Sequential edits to a nanobody against a group 1 truncated hemoglobin from Flavobacteriales

The target is a group 1 truncated hemoglobin from Flavobacteriales, numbered sequentially: MKNPFKVMLVLLAVSISFASCKDDDDDTVVTPTPTPTEKSIYEKLGGTEMVEDPNNAGVMIEKGKLTLRSVVDSTIFVIAGDTLLQPYFTTLLGEVGQGDLSGFTALSMSLTNFFSAATGSKTITYNGRNMTDAHDPAKYSRMAQKADDAAMDAFIADVVTGAGQNGVPPTDPIIGEIGALLETLRPQVVQR
The starting binder is a nanobody, also numbered sequentially along the chain: QVQLVESGGGSVQAGGSLRLSCAASGRTSRIRAMAWFRQAPGKERENVAVIFWNSGDTYYAESVKGRFTISRDNAKNTVYLQMNSLKPEDTAVYYCAAVQPLLSENSGPNGYEYWGQGTQVTVSS

The predicted pose of the binder on its target:
């Protein structure tokens, strides 16, 4: 099947709604701009400093987004080898087993936008599906099983591994901040 | 910006072995996965094996599982395809392919940006 992207978006849409009761997309508007002495995770990752996109010569990208893309890309490949998470991505992995990585590319774009917004970007938004509906197997037959705590633990661990592959050791304080962010999503992702 | 060169093809009797190599050169530091594809006469190109750069995880087409092994030499930026117990149906042109970070809109066929020119493998009965 050609829709592993929809399943992966489902698992991640929960994270966007963690602070939201506002219309149109901009939880960061409801979430106050940090005080002058406070940096968002996105700013710590390079923020809005413009650098050349290594995949698209002559095109500029925010350094925070590039950092997150690098971690996301590594994490996707870690997930692909993680037997605890593979059952949630059978369509995507079937495509990879047939030599088709286009689903990985689409997933990378969605996760990068999601983490950019969730970590505090004011310029990048995530406009994916409603997280609650997307993780409800009764509403999406492609969600063949509910995510459990072991799956959430494995996902968080794989993000930490992906960060490590990009030079961010697990002892770096930013890993704790990212982990805490992901933990706020657990009640929405782990459906019973 | 990445060039891929296959070698090691040739003719072999059924049951024999061959080892293909694919050397990557140029801007190779951002390669995330490499793969072997093959195309037999009159057939569609098909994936044979994939290896992921950072995890080392491998994936194989069902028709080659247990007979073929993909591997990588990190120091040489080279991937290999060890082909054992070869069958006449393995006769094909074998292509190496590579992908860099996944956010590129410049992805080629199957999401692979870079392709080699191919090497012929012929397995006789």
């Amino acid at each position: 099947m050609k829709n592993p992207f929809k399943v992966m978006l489902v698992l991640l849409a929960v994270s966007i709604s963690f602070a939201s009761c506002k219309d149109d997309d901009d939880d960061t508007v409801v979430t106050p701009t940090p005080t002058p002495t406070e940096k968002s995770i996105y700013e710590k990752l390079g923020g809005t400093e413009m650098v050349e996109d290594p995949n698209n010569a002559g095109v500029m990208i925010e350094k925070g987004k590039l950092t997150l893309r690098s971690v996301v890309d590594s994490t996707i490949f870690v997930i692909a080898g993680d037997t605890l998470l593979q059952p949630y991505f059978t369509t995507l992995l079937g495509e990879v087993g047939q030599g088709d990585l286009s689903g990985f590319t689409a997933l990378s774009m969605s996760l990068t936008n999601f983490f950019s917004a969730a970590t505090g970007s004011k310029t990048i938004t995530y406009n994916g599906r409603n997280m609650t509906d997307a993780h409800d197997p009764a509403k999406y037959s492609r969600m063949a099983q509910k995510a459990d705590d072991a799956a959430m633990d494995a996902f968080i661990a794989d993000v930490v591994t992906g960060a490590g592959q990009n030079g961010v050791p697990p002892t770096d304080p930013i890993i704790g901040e990212i982990g805490a962010l992901l933990e706020t999503l657990r009640p929405q992702v782990v459906q019973r | 910006q990445v060039q891929l060169v296959e070698s090691g093809g040739g003719s072999v009797q059924a049951g024999g072995s061959l080892r293909l190599s694919c050397a990557a050169s140029g801007r190779t530091s951002r390669i995330r996965a490499m793969a072997w594809f093959r195309q037999a006469p009159g057939k569609e190109r098909e994936n044979v094996a994939v290896i992921f750069w950072n995890s080392g995880d491998t994936y194989y087409a069902e028709s080659v599982k247990g007979r073929f092994t993909i591997s990588r030499d990190n120091a040489k930026n080279t991937v290999y395809l060890q082909m054992n117990s070869l069958k006449p149906e393995d006769t094909a042109v074998y292509y190496c392919a590579a992908v860099q970070p996944l956010l590129s809109e410049n992805s080629g066929p199957n999401g692979y940006e870079y392709w080699g020119q191919g090497t012929q493998v012929t397995v006789s009965s």
All structures and all effects on binding reported here were computed by a structure prediction model; none was measured in a laboratory.

The first variant carried one edit, G to A at position 111, near the end of the binder's CDR3 loop. Predicted call: worse. The model placed neither the starting design nor this variant on the target with any confidence, so there were no reliable contacts from which to explain the drop. Alanine adds only a methyl group to glycine, and the loop may have had little room for it, but that is an inference from size alone. G111 was kept.

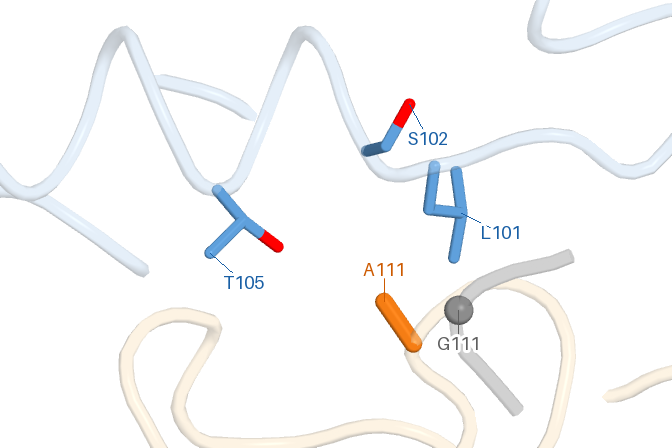
G to A at position 111, with the old side chain in gray, the new one in orange and target residues L101, S102 and T105 in blue. Here and below, any dashes link polar atoms that lie close in one sampled model; the text counts only contacts that most of the models share.

The next variant changed R to N at position 32, in CDR1. Per the model, binding after this edit, relative to the best design so far, moved upward. The starting design had no dependable pose, so what R32 did there is unknown. With asparagine in place, the model settled on an interface in which N32 lay against the target's F77, an aromatic residue on a helix. A plausible reason is that a shorter, uncharged side chain sits beside an aromatic ring at less cost than a long, positively charged one. The edit was carried forward, and N32 became part of the best design so far.

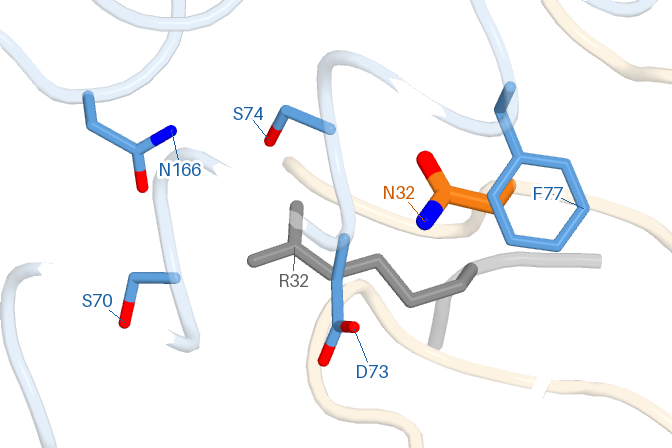
R to N at position 32, shown with target residues S70, D73, S74, F77 and N166.

E to D at position 105, in CDR3, came next. With this edit, the binder was predicted to grip the target far worse. In the best design so far, E105 rested against the target's M109, a helix residue. With aspartate, the model no longer found a reliable pose, so no replacement contact can be described. The negative charge was the same in both versions; what changed was length. Aspartate is one carbon shorter, and it may have reached M109 less well. E105 was retained.

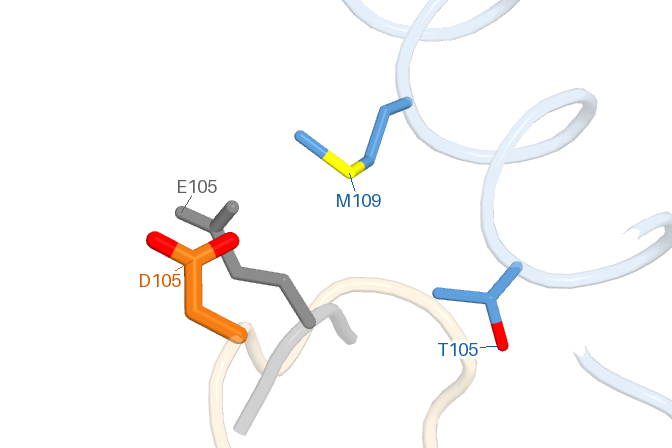
E to D at position 105, shown with target residues T105 and M109.

The following variant changed L to R at position 103, also in CDR3. Should this edit be adopted, the model expected the target to be held more weakly. L103 had been well embedded: its side chain lay among the target's D73, F77, F104 and S108, and its backbone made a hydrogen bond to D73. The arginine version had no reliable pose. Two of those four neighbors are aromatic, and a charged side chain is probably costly to bury beside them, even with the acidic D73 close by. L103 stayed.

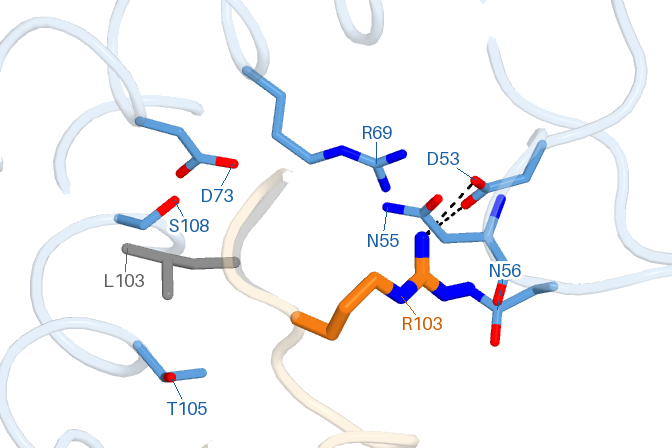
L to R at position 103, shown with target residues D53, N55, N56, R69, D73, T105 and S108.

Another variant combined three CDR3 edits: L to G at position 102, S to T at position 104 and N to R at position 106. Predicted call: far worse. L102 had the most to lose. It had lain against the target's P54, N55, L66, R69 and S70, with a backbone hydrogen bond to N55. S104 had only grazed N55 and T105, and N106 had only grazed N56. No confident pose remained after the edits. Glycine has no side chain with which to fill the space leucine had occupied, which probably contributed, but the three changes were made together and their effects cannot be separated. None was carried forward.

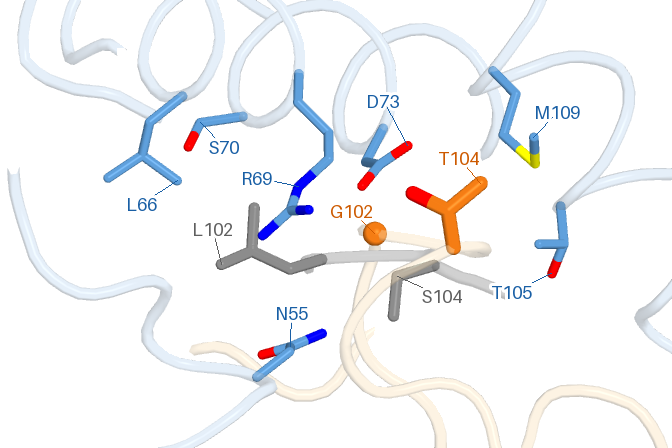
L to G at position 102 and S to T at position 104, with the variant laid onto the earlier design's pose and target residues N55, L66, R69, S70, D73, T105 and M109 shown.

The next edit was V to R at position 99, at the start of the contacting stretch of CDR3. Per the model, binding after this edit, relative to the best design so far, moved sharply downward. V99 had made a small nonpolar contact with the target's L101. Arginine is much larger and carries a charge, a poor match for a leucine, and the model no longer produced a trustworthy pose. V99 was kept.

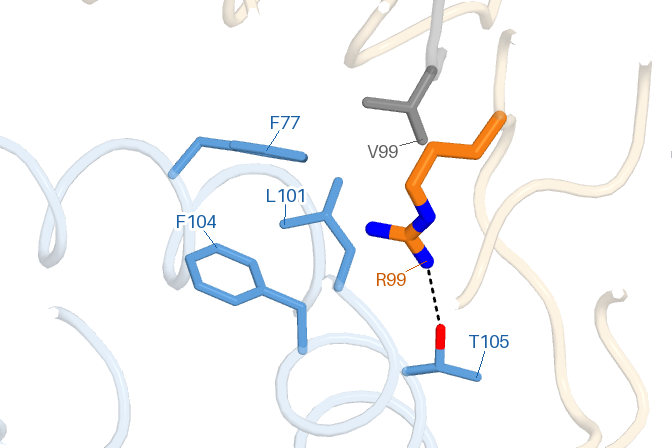
V to R at position 99, shown with target residues F77, L101, F104 and T105.

A further variant joined A to G at position 33 in CDR1 with L to F at position 103 and N to L at position 110 in CDR3. With these edits, the binder was predicted to grip the target worse. This time a pose survived, so the contacts could be compared. A33 had brushed F77, and G33 had no steady contact. F103 moved away from D73, F77 and F104 to lie against R69, S108, M109 and T112, and its backbone hydrogen bond shifted from D73 to N55. L110 kept the backbone hydrogen bond to L101 and gained contact with D100. Elsewhere, the binder's F52 lost A80 and F104, and D57 lost its hydrogen bond to Q86. The bulkier phenylalanine may have pushed the loop out of its earlier seat, but the trio was tested only as a group. All three edits were dropped.

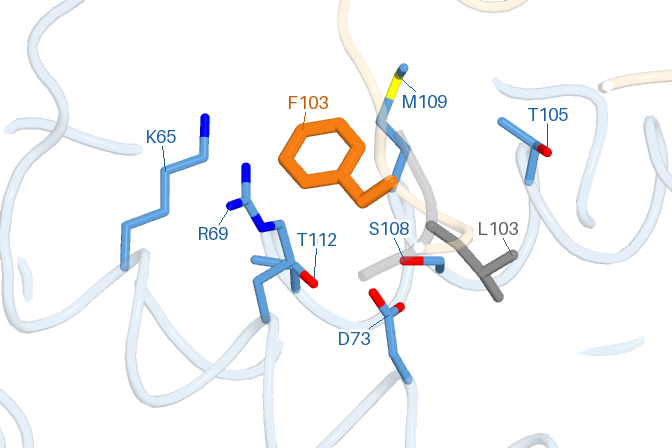
L to F at position 103, shown with target residues K65, R69, D73, T105, S108, M109 and T112.

P to A at position 101, in CDR3, was tried next. Should this edit be adopted, the model expected the target to be held far more tightly. P101 had only skimmed D73 and S74, whereas A101 sat against the loop residue N55. Other contacts shifted too. R27 reached P54, A33 settled on F77 and N54 met Q165, while F52 lost F104, D57 lost its hydrogen bond to Q86 and L102 lost P54. Alanine is smaller than proline, which may have let the loop sit closer to N55. The edit was carried forward, and A101 joined N32 in the best design so far.

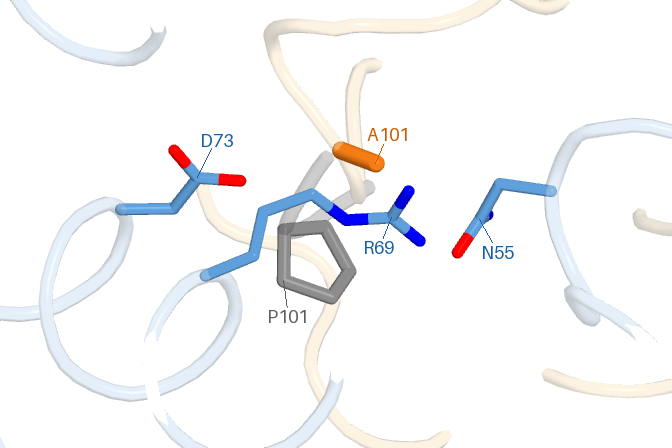
P to A at position 101, with the old binder laid onto the new pose and target residues N55, R69 and D73 shown.

The next variant combined F to L at position 52 in CDR2 with N to Y at position 110 and Y to F at position 112 in CDR3. Predicted call: better. L52 kept F77 and A80 but gave up V96. Y110 kept its contact with G99 and its backbone hydrogen bond to L101, and added D100. F112 held the same two neighbors as before, G99 and L101. D57 regained its hydrogen bond to Q86, while N54 lost Q165. L102 gave up a backbone hydrogen bond to T105 but now packed against that residue, and L103 exchanged S108 for N55. The larger aromatic ring at position 110 offers more surface than asparagine and may have helped, but the gain belongs to the set. All three edits were carried forward.

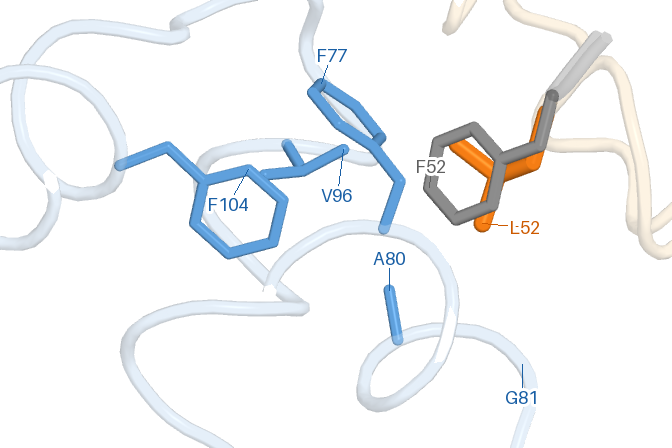
F to L at position 52, shown with target residues F77, A80, G81, V96 and F104.

S to F at position 55, in CDR2, followed. Per the model, binding after this edit, relative to the best design so far, moved neither up nor down. S55 had just touched G81, while F55 lay against both V78 and G81. L102 and L103 also picked up contacts with T105 and S108. Against that, R27 lost P54, A33 lost F77 and Q100 lost its hydrogen bond to N55. The new aromatic contact was probably offset by these losses. S55 was kept.

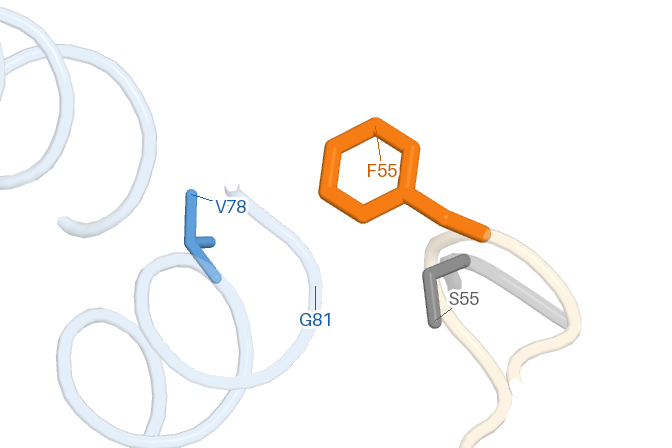
S to F at position 55, shown with target residues V78 and G81.

Another variant changed R to T at position 30 in CDR1, Y to R at position 110 and F to T at position 112. With these edits, the binder was predicted to grip the target far worse. R30 had packed against N166 and formed a hydrogen bond to it, Y110 had covered G99 and D100, and F112 had covered G99 and L101. No dependable pose was left. The edits removed two aromatic rings and one long polar side chain, a plausible cause as a group, though the share of each is unknown. None was carried forward.

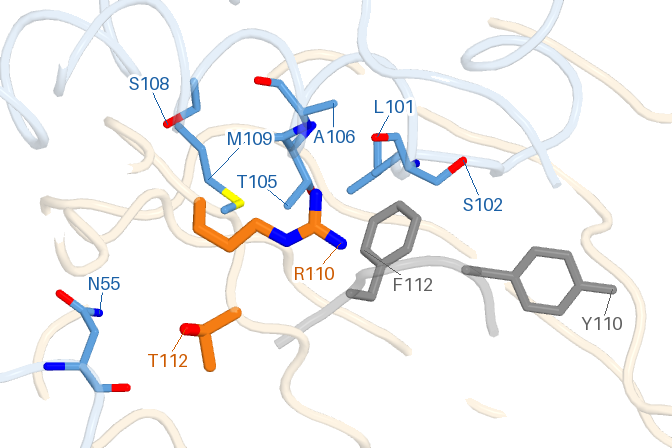
Y to R at position 110 and F to T at position 112, with the variant laid onto the earlier design's pose and target residues N55, L101, S102, T105, A106, S108 and M109 shown.

The model was next given V to F at position 99. Should this edit be adopted, it expected the target to be held far more weakly. F99 kept L101 and added F77, and Y59 gained V96. In exchange, A33 lost F77, L52 lost A80 and D57 lost its hydrogen bond to Q86. The larger ring probably crowded its neighbors, costing more than its own new contact returned. V99 stayed.

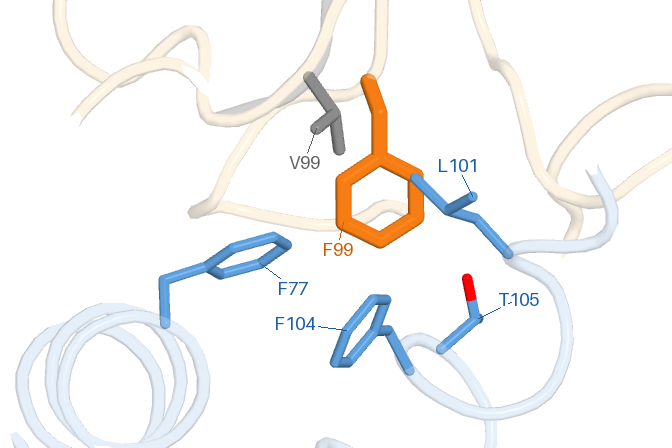
V to F at position 99, shown with target residues F77, L101, F104 and T105.

A further variant combined R to Q at position 30, Y to F at position 59 in CDR2 and L to E at position 102. Predicted call: far worse. Q30 kept the hydrogen bond to N166 but no longer packed against it. F59 kept G97 and added V96. The largest change was at position 102, where leucine had been surrounded by D73, I76, F77, L101, F104, T105 and S108, with a backbone hydrogen bond to D73. E102 instead turned to N55 and R69, forming a salt bridge with R69 but also lying near the like-charged D53. One salt bridge probably did not repay the loss of so much nonpolar contact, though the edits were not tested apart. All three were dropped.

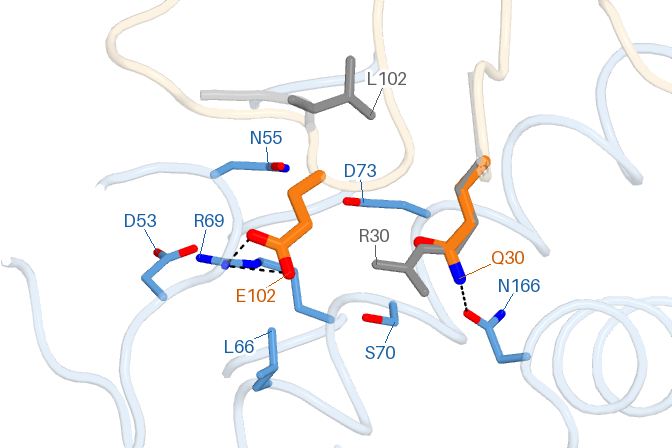
L to E at position 102 and R to Q at position 30, with the old binder laid onto the new pose and target residues D53, N55, L66, R69, S70, D73 and N166 shown.

Position 55 was then revisited with S to A. Per the model, binding after this edit, relative to the best design so far, moved neither up nor down. Serine and alanine are similar in size, and each only touched G81, so little was expected to change. S55 was kept.

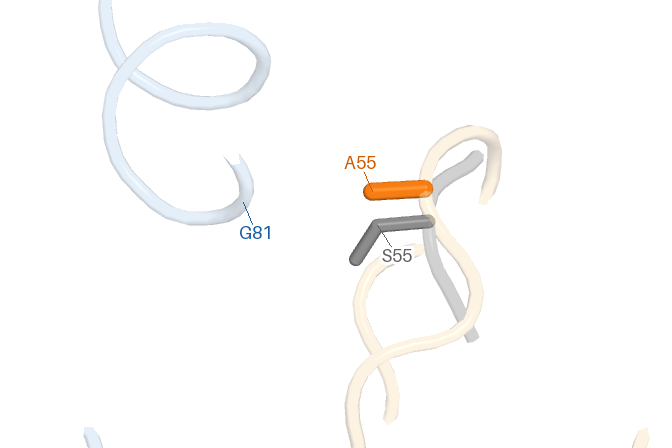
S to A at position 55, shown with target residue G81.

Another variant changed F to Y at position 112. With this edit, the binder was predicted to grip the target worse. Y112 lay against G99 and L101 exactly as F112 had, so the contacts do not explain the drop. The added hydroxyl may be poorly placed beside the nonpolar L101, but this is only a possibility. F112 was kept.

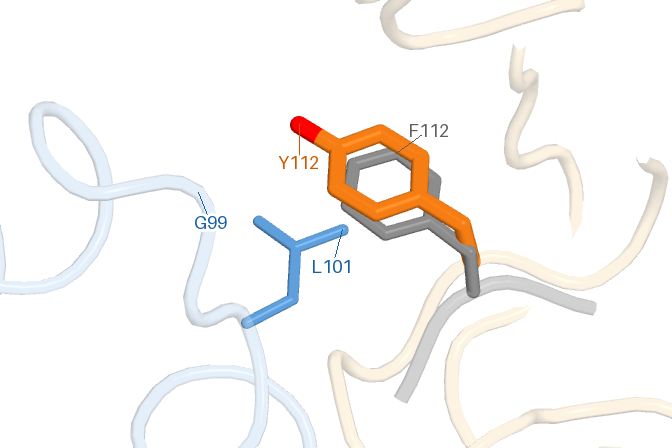
F to Y at position 112, shown with target residues G99 and L101.

The best design overall was therefore the one carrying N32, L52, A101, Y110 and F112. It was predicted to bind far better than the starting design, with a confident interface: QVQLVESGGGSVQAGGSLRLSCAASGRTSRINAMAWFRQAPGKERENVAVILWNSGDTYYAESVKGRFTISRDNAKNTVYLQMNSLKPEDTAVYYCAAVQALLSENSGPYGFEYWGQGTQVTVSS

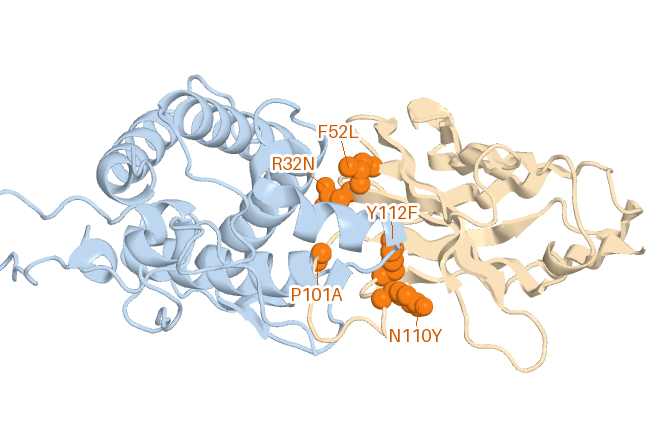
The whole final complex, with the target in pale blue, the binder in pale orange and the side chains that differ from the start as orange spheres.

The predictions favor a binder that presents a nonpolar CDR3 to the helices around F77, L101 and F104. Position 102 carries the broadest contact and appears to need leucine; glycine and glutamate both appeared in far worse variants, though always with other edits. Position 103 also favors leucine: arginine alone was worse, as was a group containing phenylalanine. Position 99 needs something small and nonpolar, since arginine and phenylalanine each failed badly on their own. Position 101 favors alanine over proline. Near G99, phenylalanine at 112 was preferred to tyrosine, and tyrosine at 110 came in with a successful group. In CDR1, asparagine at 32 suits F77 better than arginine, and R30 is worth keeping for N166, although its replacements were tested only in groups. E105 should not be shortened, even though it is not among the final contacts. Position 55 tolerates change but offered no gain. Above all, the predictions advise against placing charge or extra bulk where the small and medium nonpolar side chains of CDR3 meet the target.